User: The target is a bacterial CheW-like domain-containing protein: MAVHEPEARQSYLVFACGSSWYAVPADSAAEVVTFPELTRVPGAPAHLLGVFAHRGEVIPVVDMGLLVGGASQSSRRAVLVRLPRGTLALTATTVAGVSPVTGALEPLGSAGVQVHLRGPAKSGPRDVAVIDPEGLFDHLSQGA

The starting design is a 79-residue minibinder: SVEVVEADTKEEAEQKAEELAQKYGDRYKPSPDLYELLGLRFSIFTFKNKNGKEVKDPIVEFTDKNGKKRYQFVLLIEN

Structure prediction before any mutation:
């Protein structure tokens, strides 16, 4: 597996959920919000905490901890990821900001959501998993 | 505000969606893109509100806590 550096023009928004760090392409990271009380969606997967209204749009909030098979982390903050097919919110306990990311961008696993997280990668001294936003959307939309 | 409306049958959900669109007119904002991201099974119900504007409302099938198939839609009511 070859080491893959990000394109020279691409920066990433770096954030944590619990002790795990993630990077999402800055072009896809529309903003960081503090979300209000969420409206639950019956029958939705456990990692969907609920939805809220933001700028005339209904936005689902995905618990990053539960999505990756870990524990839920208490947070009212999220990174909004804007996709052509809609906007989703990924919970964040800490937001570090926009920085370059280096390293291999190979799938971190062979199944499930891990196919859409890339690494090993670094933002400065931090180990980060780089999110593929379109792949994450495809994973979520398959009913997982 | 965001609301979730539930029904026992698809036809009941469709009727409720039409009733809300008559009550709220153009303030009734269904969210057709949301359900694709949620991975929930849905069909698009197309109808006209009281002003003749076309509305495309996803009607979502789900299984409740008792294992019964029910239907829902999520909408934004604008003030």
């Amino acid at each position: 597996m070859a080491v893959h550096e990000p394109e020279a023009r691409q920066s990433y928004l770096v954030f944590a959920c619990g002790s795990s760090w993630y990077a999402v392409p800055a072009d896809s990271a529309a903003e960081v919000v503090t979300f209000p009380e969420l409206t639950r969606v019956p029958g939705a997967p456990a990692h969907l905490l609920g939805v809220f209204a933001h700028r005339g749009e209904v936005i689902p909030v995905v618990d990053m901890g539960l999505l990756v098979g870990g524990a839920s982390q208490s947070s009212r903050r999220a990174v909004l990821v804007r996709l052509p097919r809609g906007t989703l919110a990924l919970t964040a306990t800490t937001v570090a900001g926009v920085s370059p990311v280096t390293g291999a961008l190979e799938p971190l696993g062979s199944a499930g959501v891990q196919v859409h997280l890339r690494g090993p990668a670094k933002s400065g001294p931090r180990d980060v998993a780089v999110i593929d936003p379109e792949g994450l959307f495809d994973h979520l939309s398959q009913g997982a | 505000s965001v609301e979730v409306v539930e029904a026992d049958t698809k036809e009941e959900a469709e009727q409720k969606a039409e009733e809300l669109a008559q009550k709220y007119g153009d303030r009734y904002k269904p969210s057709p893109d949301l359900y694709e991201l949620l991975g929930l099974r849905f069909s698009i119900f197309t109808f006209k509100n009281k002003n003749g504007k076309e509305v495309k409302d996803p009607i979502v099938e789900f299984t409740d806590k008792n294992g019964k198939k029910r239907y829902q839609f999520v909408l934004l009511i604008e003030n």

Where do they meet?

Expert: The site is largely nonpolar. The binder's second helix lays Leu34, Leu37 and Leu38 across a target surface that includes Leu48, Val58, Pro60 and Phe137. The binder's strands cover target Ala53 and the loop around Pro42. None of these binders has been made or assayed, so every structure and effect on binding is a prediction.

User: What does E6Y do in the binder's first strand?

Expert: It is predicted to weaken binding greatly. Tyr6 rests against target Pro42, as the glutamate does, but binder Val4 loses its contact with that proline. The bulky ring may crowd its neighbor, though the contacts hardly explain so large a loss. The starting design remains the parent sequence.

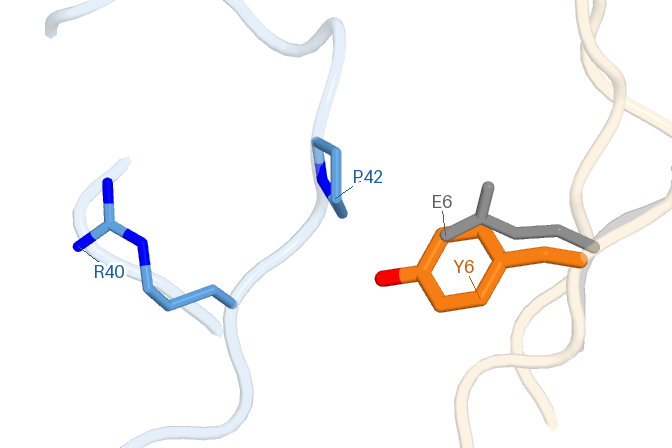
E6Y beside target Arg40 and Pro42, with the old side chain gray, the new one orange and target residues blue. Throughout, dashed lines are the polar contacts of just the one model drawn; the discussion ignores those that don't recur across predictions.

User: And L37M, in the second helix?

Expert: Predicted affinity rises. Methionine keeps the leucine's contacts with target Pro60, Leu88 and Phe137 and also reaches Gly86. Its longer, unbranched side chain probably follows this surface more closely, although a few contacts elsewhere are lost. This mutant becomes the parent sequence.

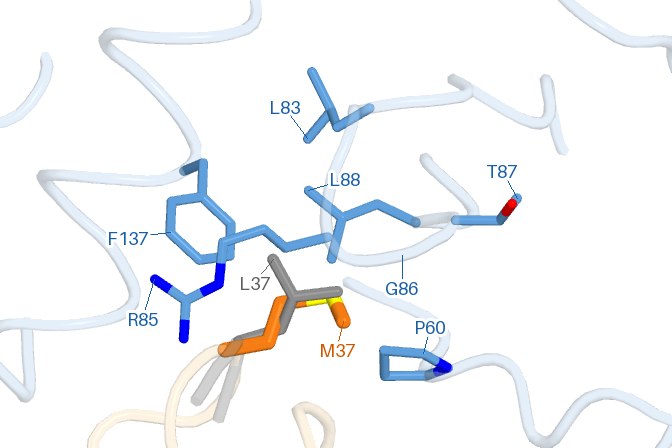
L37M among target Pro60, Gly86, Leu88 and Phe137.

User: What about E36A, M37Q and L40Y together?

Expert: They are predicted to diminish binding and are not kept. Binder Ala36 cannot make the glutamate's salt bridge to target Arg85. Gln37 gains a backbone hydrogen bond to target Ser141 but leaves Pro60 and Leu88, while Tyr40, in the following loop, hydrogen bonds to the target backbone at Pro42 and Ala44. A polar amide may suit the nonpolar patch poorly, but the effects cannot be separated.

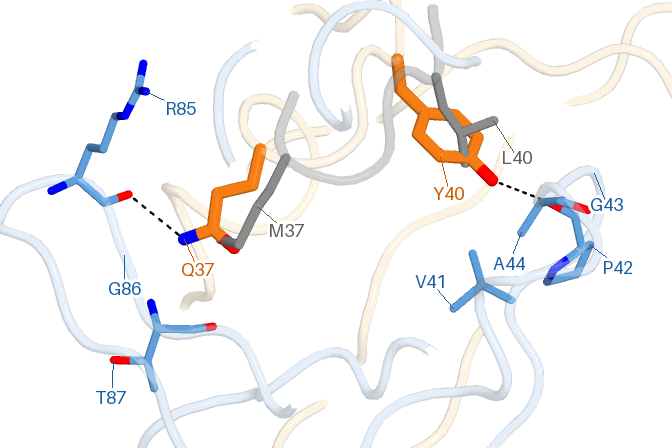
M37Q and L40Y with target Pro42, Ala44, Arg85 and Gly86.

User: How does L40F fare alone?

Expert: Predicted affinity is about the same. Leucine touches target Ala44, and the larger phenylalanine also covers Val41 and Gly43. Wider contact with this loop brings no evident benefit, so the parent sequence stands.

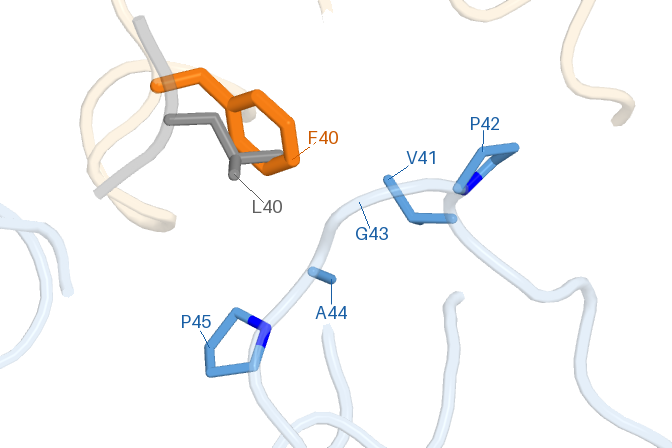
L40F against the target loop from Val41 to Pro45.

User: Suppose L40F comes with F62Y and Q72M, in the fourth and fifth strands.

Expert: Predicted binding hardly changes, and the mutant is set aside. Binder Phe40 adds target Val41, and Tyr62 adds target Gly43. Met72 lies against target Pro42 but lacks the glutamine's hydrogen bond to its backbone. Gains and losses may cancel, or each may be small.

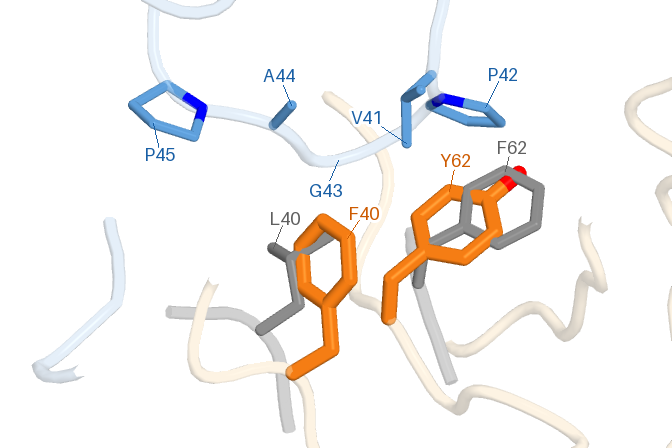
L40F and F62Y near target Val41, Pro42, Gly43 and Ala44.

User: And L40F and F62Y with D33N, in the second helix?

Expert: This also leaves predicted affinity level. Binder Asp33 forms a salt bridge with target Arg85, whereas the neutral asparagine hydrogen bonds to that residue's backbone, perhaps an even trade. Phe40 again spreads over the target loop, and Tyr62 stays on target Pro42. Nothing is carried forward.

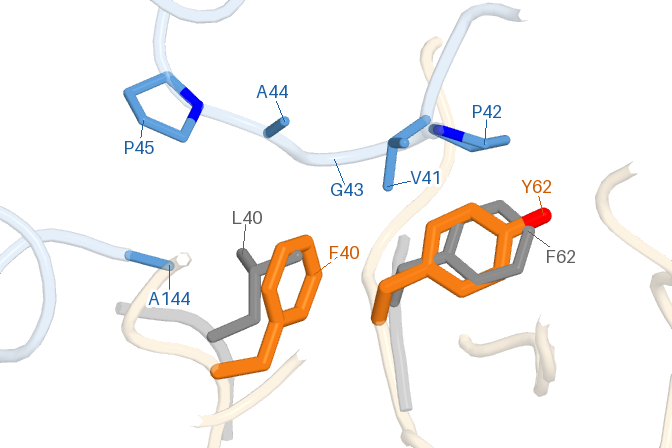
L40F and F62Y with target Val41 to Pro45 and Ala144.

User: What does F62Y do by itself?

Expert: It makes no appreciable difference to predicted binding. Either ring sits against target Pro42, and the added hydroxyl finds no hydrogen bond partner on the target. The parent sequence keeps Phe62.

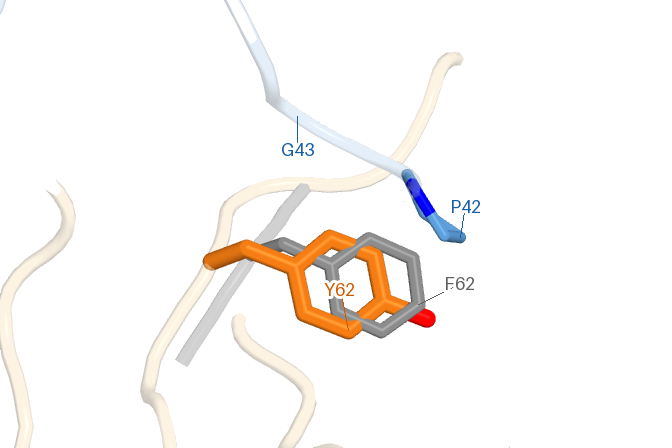
F62Y beside target Pro42 and Gly43.

User: How about L34H and Y35L in the second helix, plus F62L?

Expert: Predicted affinity falls sharply, and the mutant is dropped. Binder His34 retains target Pro60 but loses Val58, Leu35 gives up a faint contact with target Val41, and Leu62 meets target Pro42 and Gly43. Binder Glu36 also loses its salt bridge. Polar histidine on a hydrophobic surface is a plausible cause, though it is not isolated here.

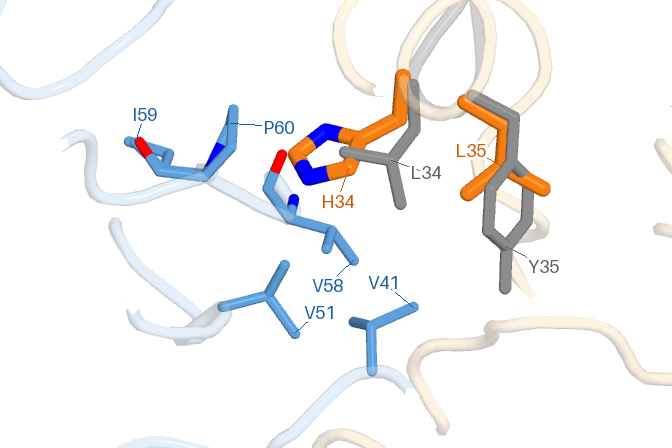
L34H and Y35L facing target Val41, Val51, Val58 and Pro60.

User: What happens with L38R, further along that helix?

Expert: It is predicted to weaken binding severely. Leucine lies against target Leu48 and Pro60. Arginine leaves Pro60 for target Val41 and Ala44 and hydrogen bonds to the Pro42 backbone, while binder Leu34 and Val74 lose target Val58. The new bond probably cannot repay the cost of placing a charge among nonpolar groups. Leu38 stays.

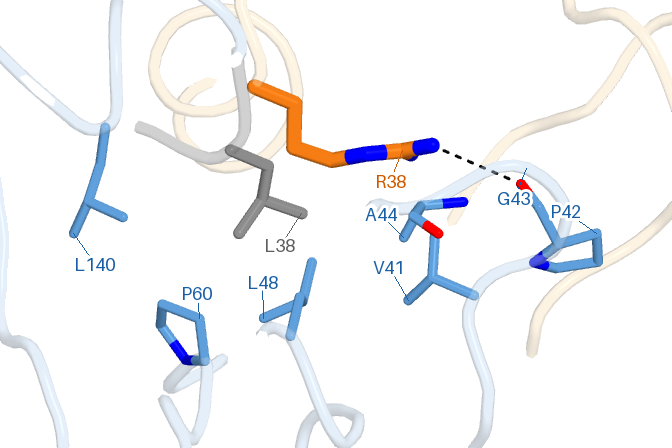
L38R among target Val41, Pro42, Ala44, Leu48 and Pro60.

User: And Q72V?

Expert: Predicted affinity falls, so Gln72 stays. Valine touches target Pro42 but cannot hydrogen bond to its backbone, and binder Val2 loses its backbone bond to target Thr39. The missing bonds may matter, although the mutant containing Met72 loses them too without a net penalty, perhaps helped by its longer side chain or its other replacements.

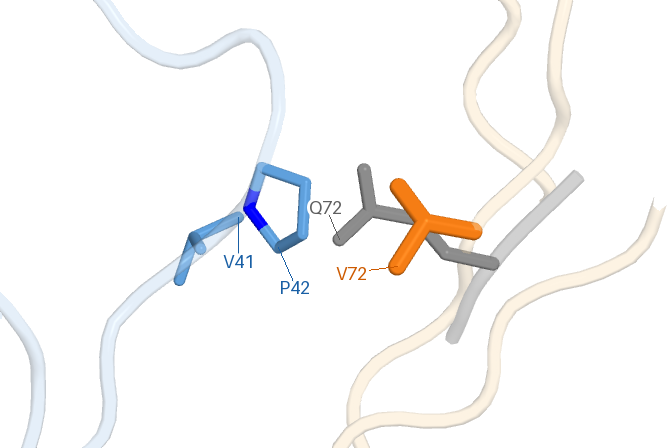
Q72V next to target Val41 and Pro42.

User: What if L40F and F62Y are combined with E78L, near the binder's C-terminus?

Expert: This combination is predicted to boost binding, and all three replacements enter the parent sequence. Phe40 covers target Val41, Gly43 and Ala44, and Tyr62 keeps target Pro42. Leu78, like the glutamate, only grazes target Gly56, but binder Lys29 gains a hydrogen bond to that glycine's backbone. Since the two aromatic replacements are neutral singly, E78L may contribute indirectly, but no mutant tests it alone.

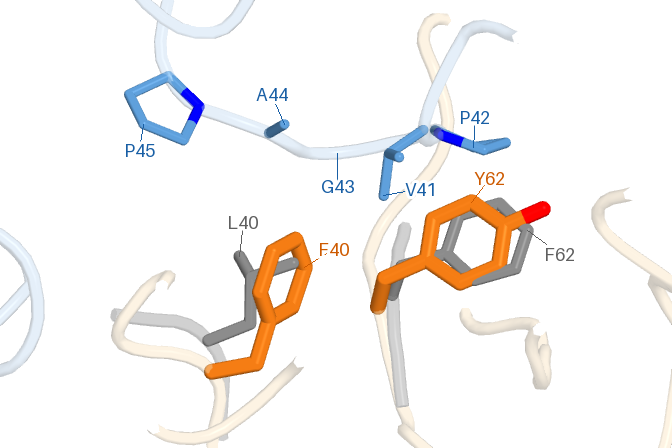
L40F and F62Y along target Val41 to Pro45.

User: What does M37A do to that sequence?

Expert: It is predicted to diminish binding. Alanine still touches target Phe137, and its backbone hydrogen bonds to Ser141, but it falls short of target Pro60, Gly86 and Leu88. This supports the idea that the patch needs a long nonpolar side chain, and Met37 is retained.

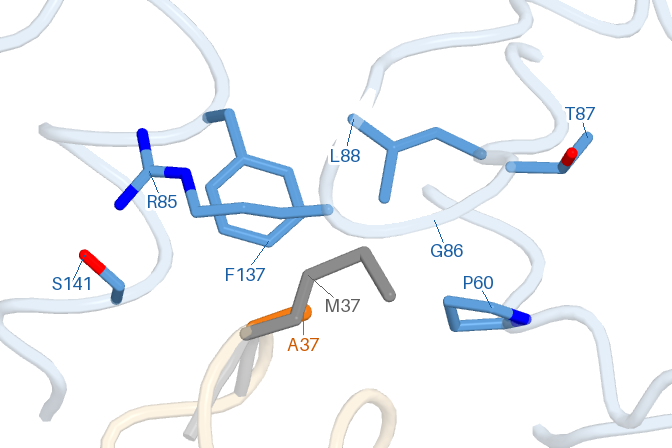
M37A with target Pro60, Gly86, Leu88, Phe137 and Ser141.

User: And D33Q?

Expert: This replacement is predicted to strengthen binding and joins the parent sequence. Glutamine exchanges the salt bridge with target Arg85 for a hydrogen bond to its backbone and also contacts Gly86. Binder Glu36 loses its salt bridge too, while Phe40 gains target Ala144. Asparagine makes the same kind of bond in a mutant with no net gain, so glutamine's extra reach may be what helps.

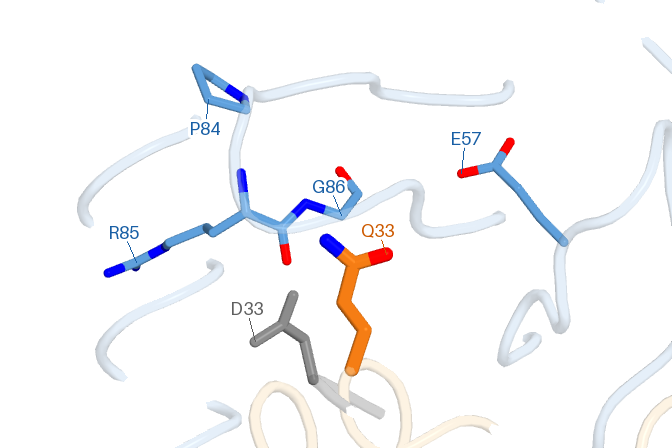
D33Q near target Pro84, Arg85 and Gly86.

User: How do the strand replacements V2L, Y62I and Q72G fare together?

Expert: Predicted affinity falls steeply, and none is kept. Binder Leu2 adds target Ala53 but loses the backbone bond to Thr39. Ile62 still meets target Pro42, whereas Gly72 has no lasting contact with the target. Glycine may also loosen the strand, though the blame cannot be assigned to one change.

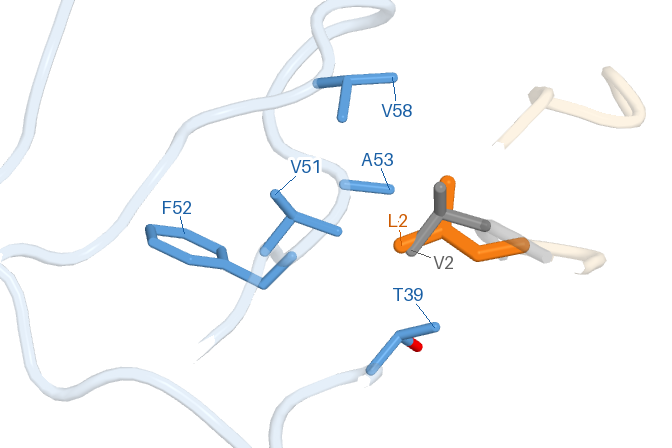
V2L among target Thr39, Val51, Phe52, Ala53 and Val58.

User: What about E6D, T63G and V74D, also in strands?

Expert: They are predicted to weaken binding greatly. The shorter Asp6 loses target Pro42, as does binder Val4. Before and after, binder positions 63 and 74 only brush target Gly43 and Val58, respectively. Glycine and aspartate are poor strand formers, so the damage may lie partly in the binder's own sheet. The parent sequence is unchanged.

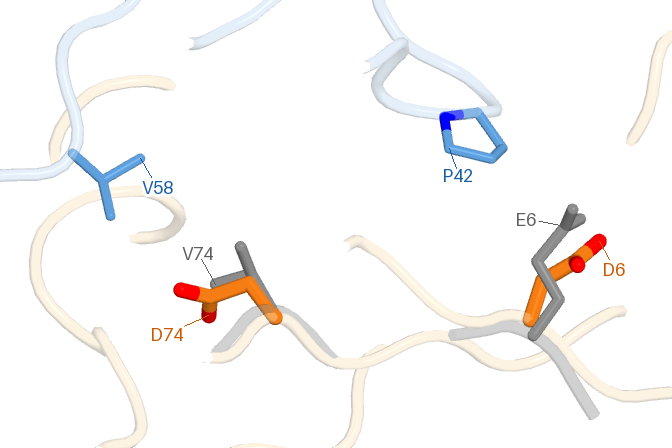
E6D and V74D with target Pro42 and Val58.

User: And Y35W, E36L and G39Q, in and just after the second helix?

Expert: Predicted affinity falls, so these are left out. Binder Trp35 makes fuller contact with target Val41, Gln39 reaches target Gln142 and Gly143, and Leu36 remains peripheral. However, binder Met37 loses its backbone bond to target Ser141, and Phe40 loses target Ala144. Glycine may permit a turn that positions both, though that is untested alone.

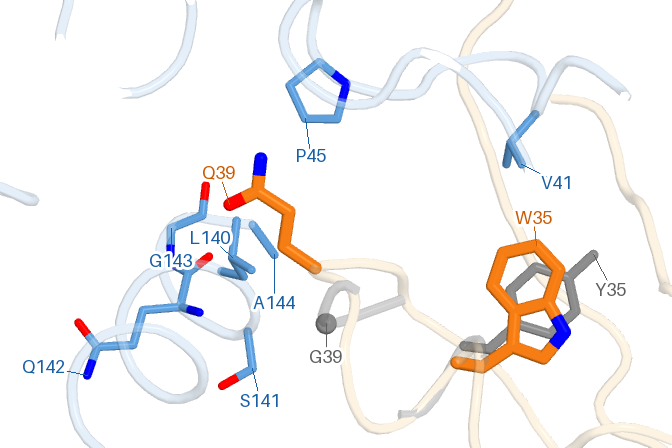
G39Q and Y35W near target Val41, Ser141, Gln142 and Gly143.

User: What does Q72L do?

Expert: It is predicted to diminish binding and is not adopted. Leucine contacts target Val41 and Pro42 but forfeits the hydrogen bond to the proline's backbone. Binder Val2 and Gln33 also lose their bonds to the target backbone. As with valine, nonpolar contact seems an inadequate substitute for the amide.

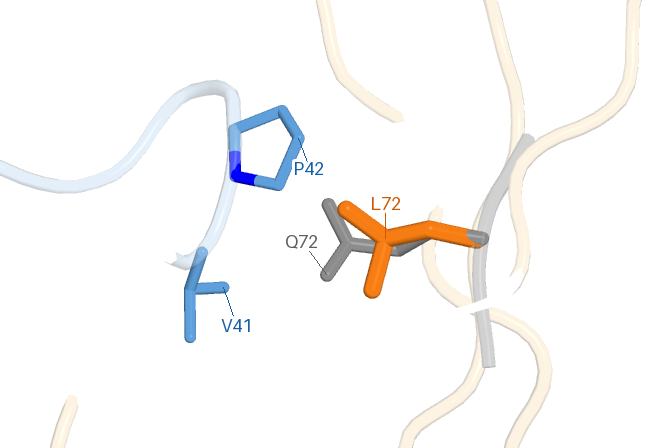
Q72L beside target Val41 and Pro42.

User: And Y62F, restoring the original residue?

Expert: Predicted affinity holds steady. Both rings lie against target Pro42, so the hydroxyl again appears dispensable. The parent sequence keeps Tyr62.

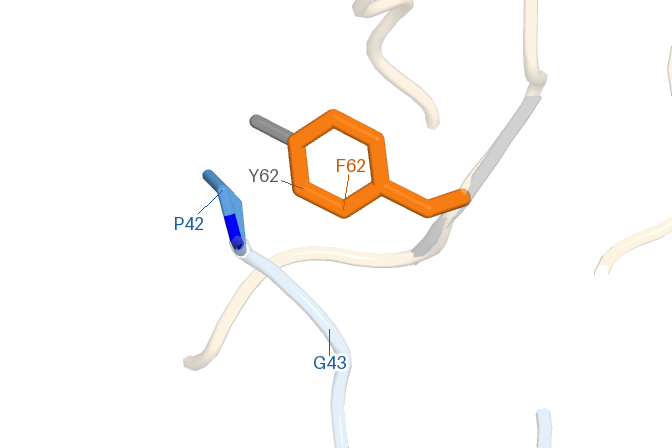
Y62F next to target Pro42 and Gly43.

User: Which design is best overall?

Expert: The one carrying D33Q, L37M, L40F, F62Y and E78L. It is predicted to bind far more strongly than the starting design, and its interface is modelled with confidence.

Its sequence is: SVEVVEADTKEEAEQKAEELAQKYGDRYKPSPQLYEMLGFRFSIFTFKNKNGKEVKDPIVEYTDKNGKKRYQFVLLILN

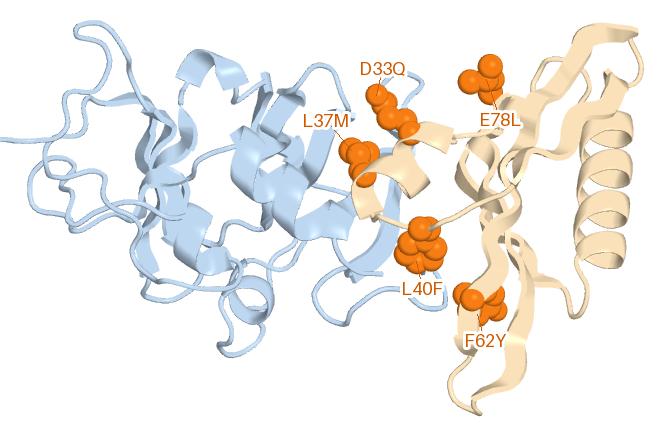
The final complex, with the target pale blue, the binder pale orange and side chains that differ from the start as orange spheres.

User: What does this target want from a binder?

Expert: The predictions favor a nonpolar helix face, with binder Leu34, Met37 and Leu38 covering target Leu48, Val51, Val58, Pro60 and Phe137. At binder position 37, methionine does better than leucine or alanine. At the edges, they favor hydrogen bonds to the target backbone, especially from binder Gln33 to target Arg85 and from binder Gln72 to target Pro42.

In the best model, binder Val4, Glu6 and either phenylalanine or tyrosine at 62 surround that proline, while binder Val2 and Leu76 meet target Val58. Binder Phe40 and Leu78 are supported only as part of a combination.

The predictions disfavor arginine at binder position 38, tyrosine at 6, and valine or leucine at 72. Less certainly, because the evidence comes from combined replacements, they also argue against polar residues at 34 or 37 and against introducing glycine or aspartate into the strands.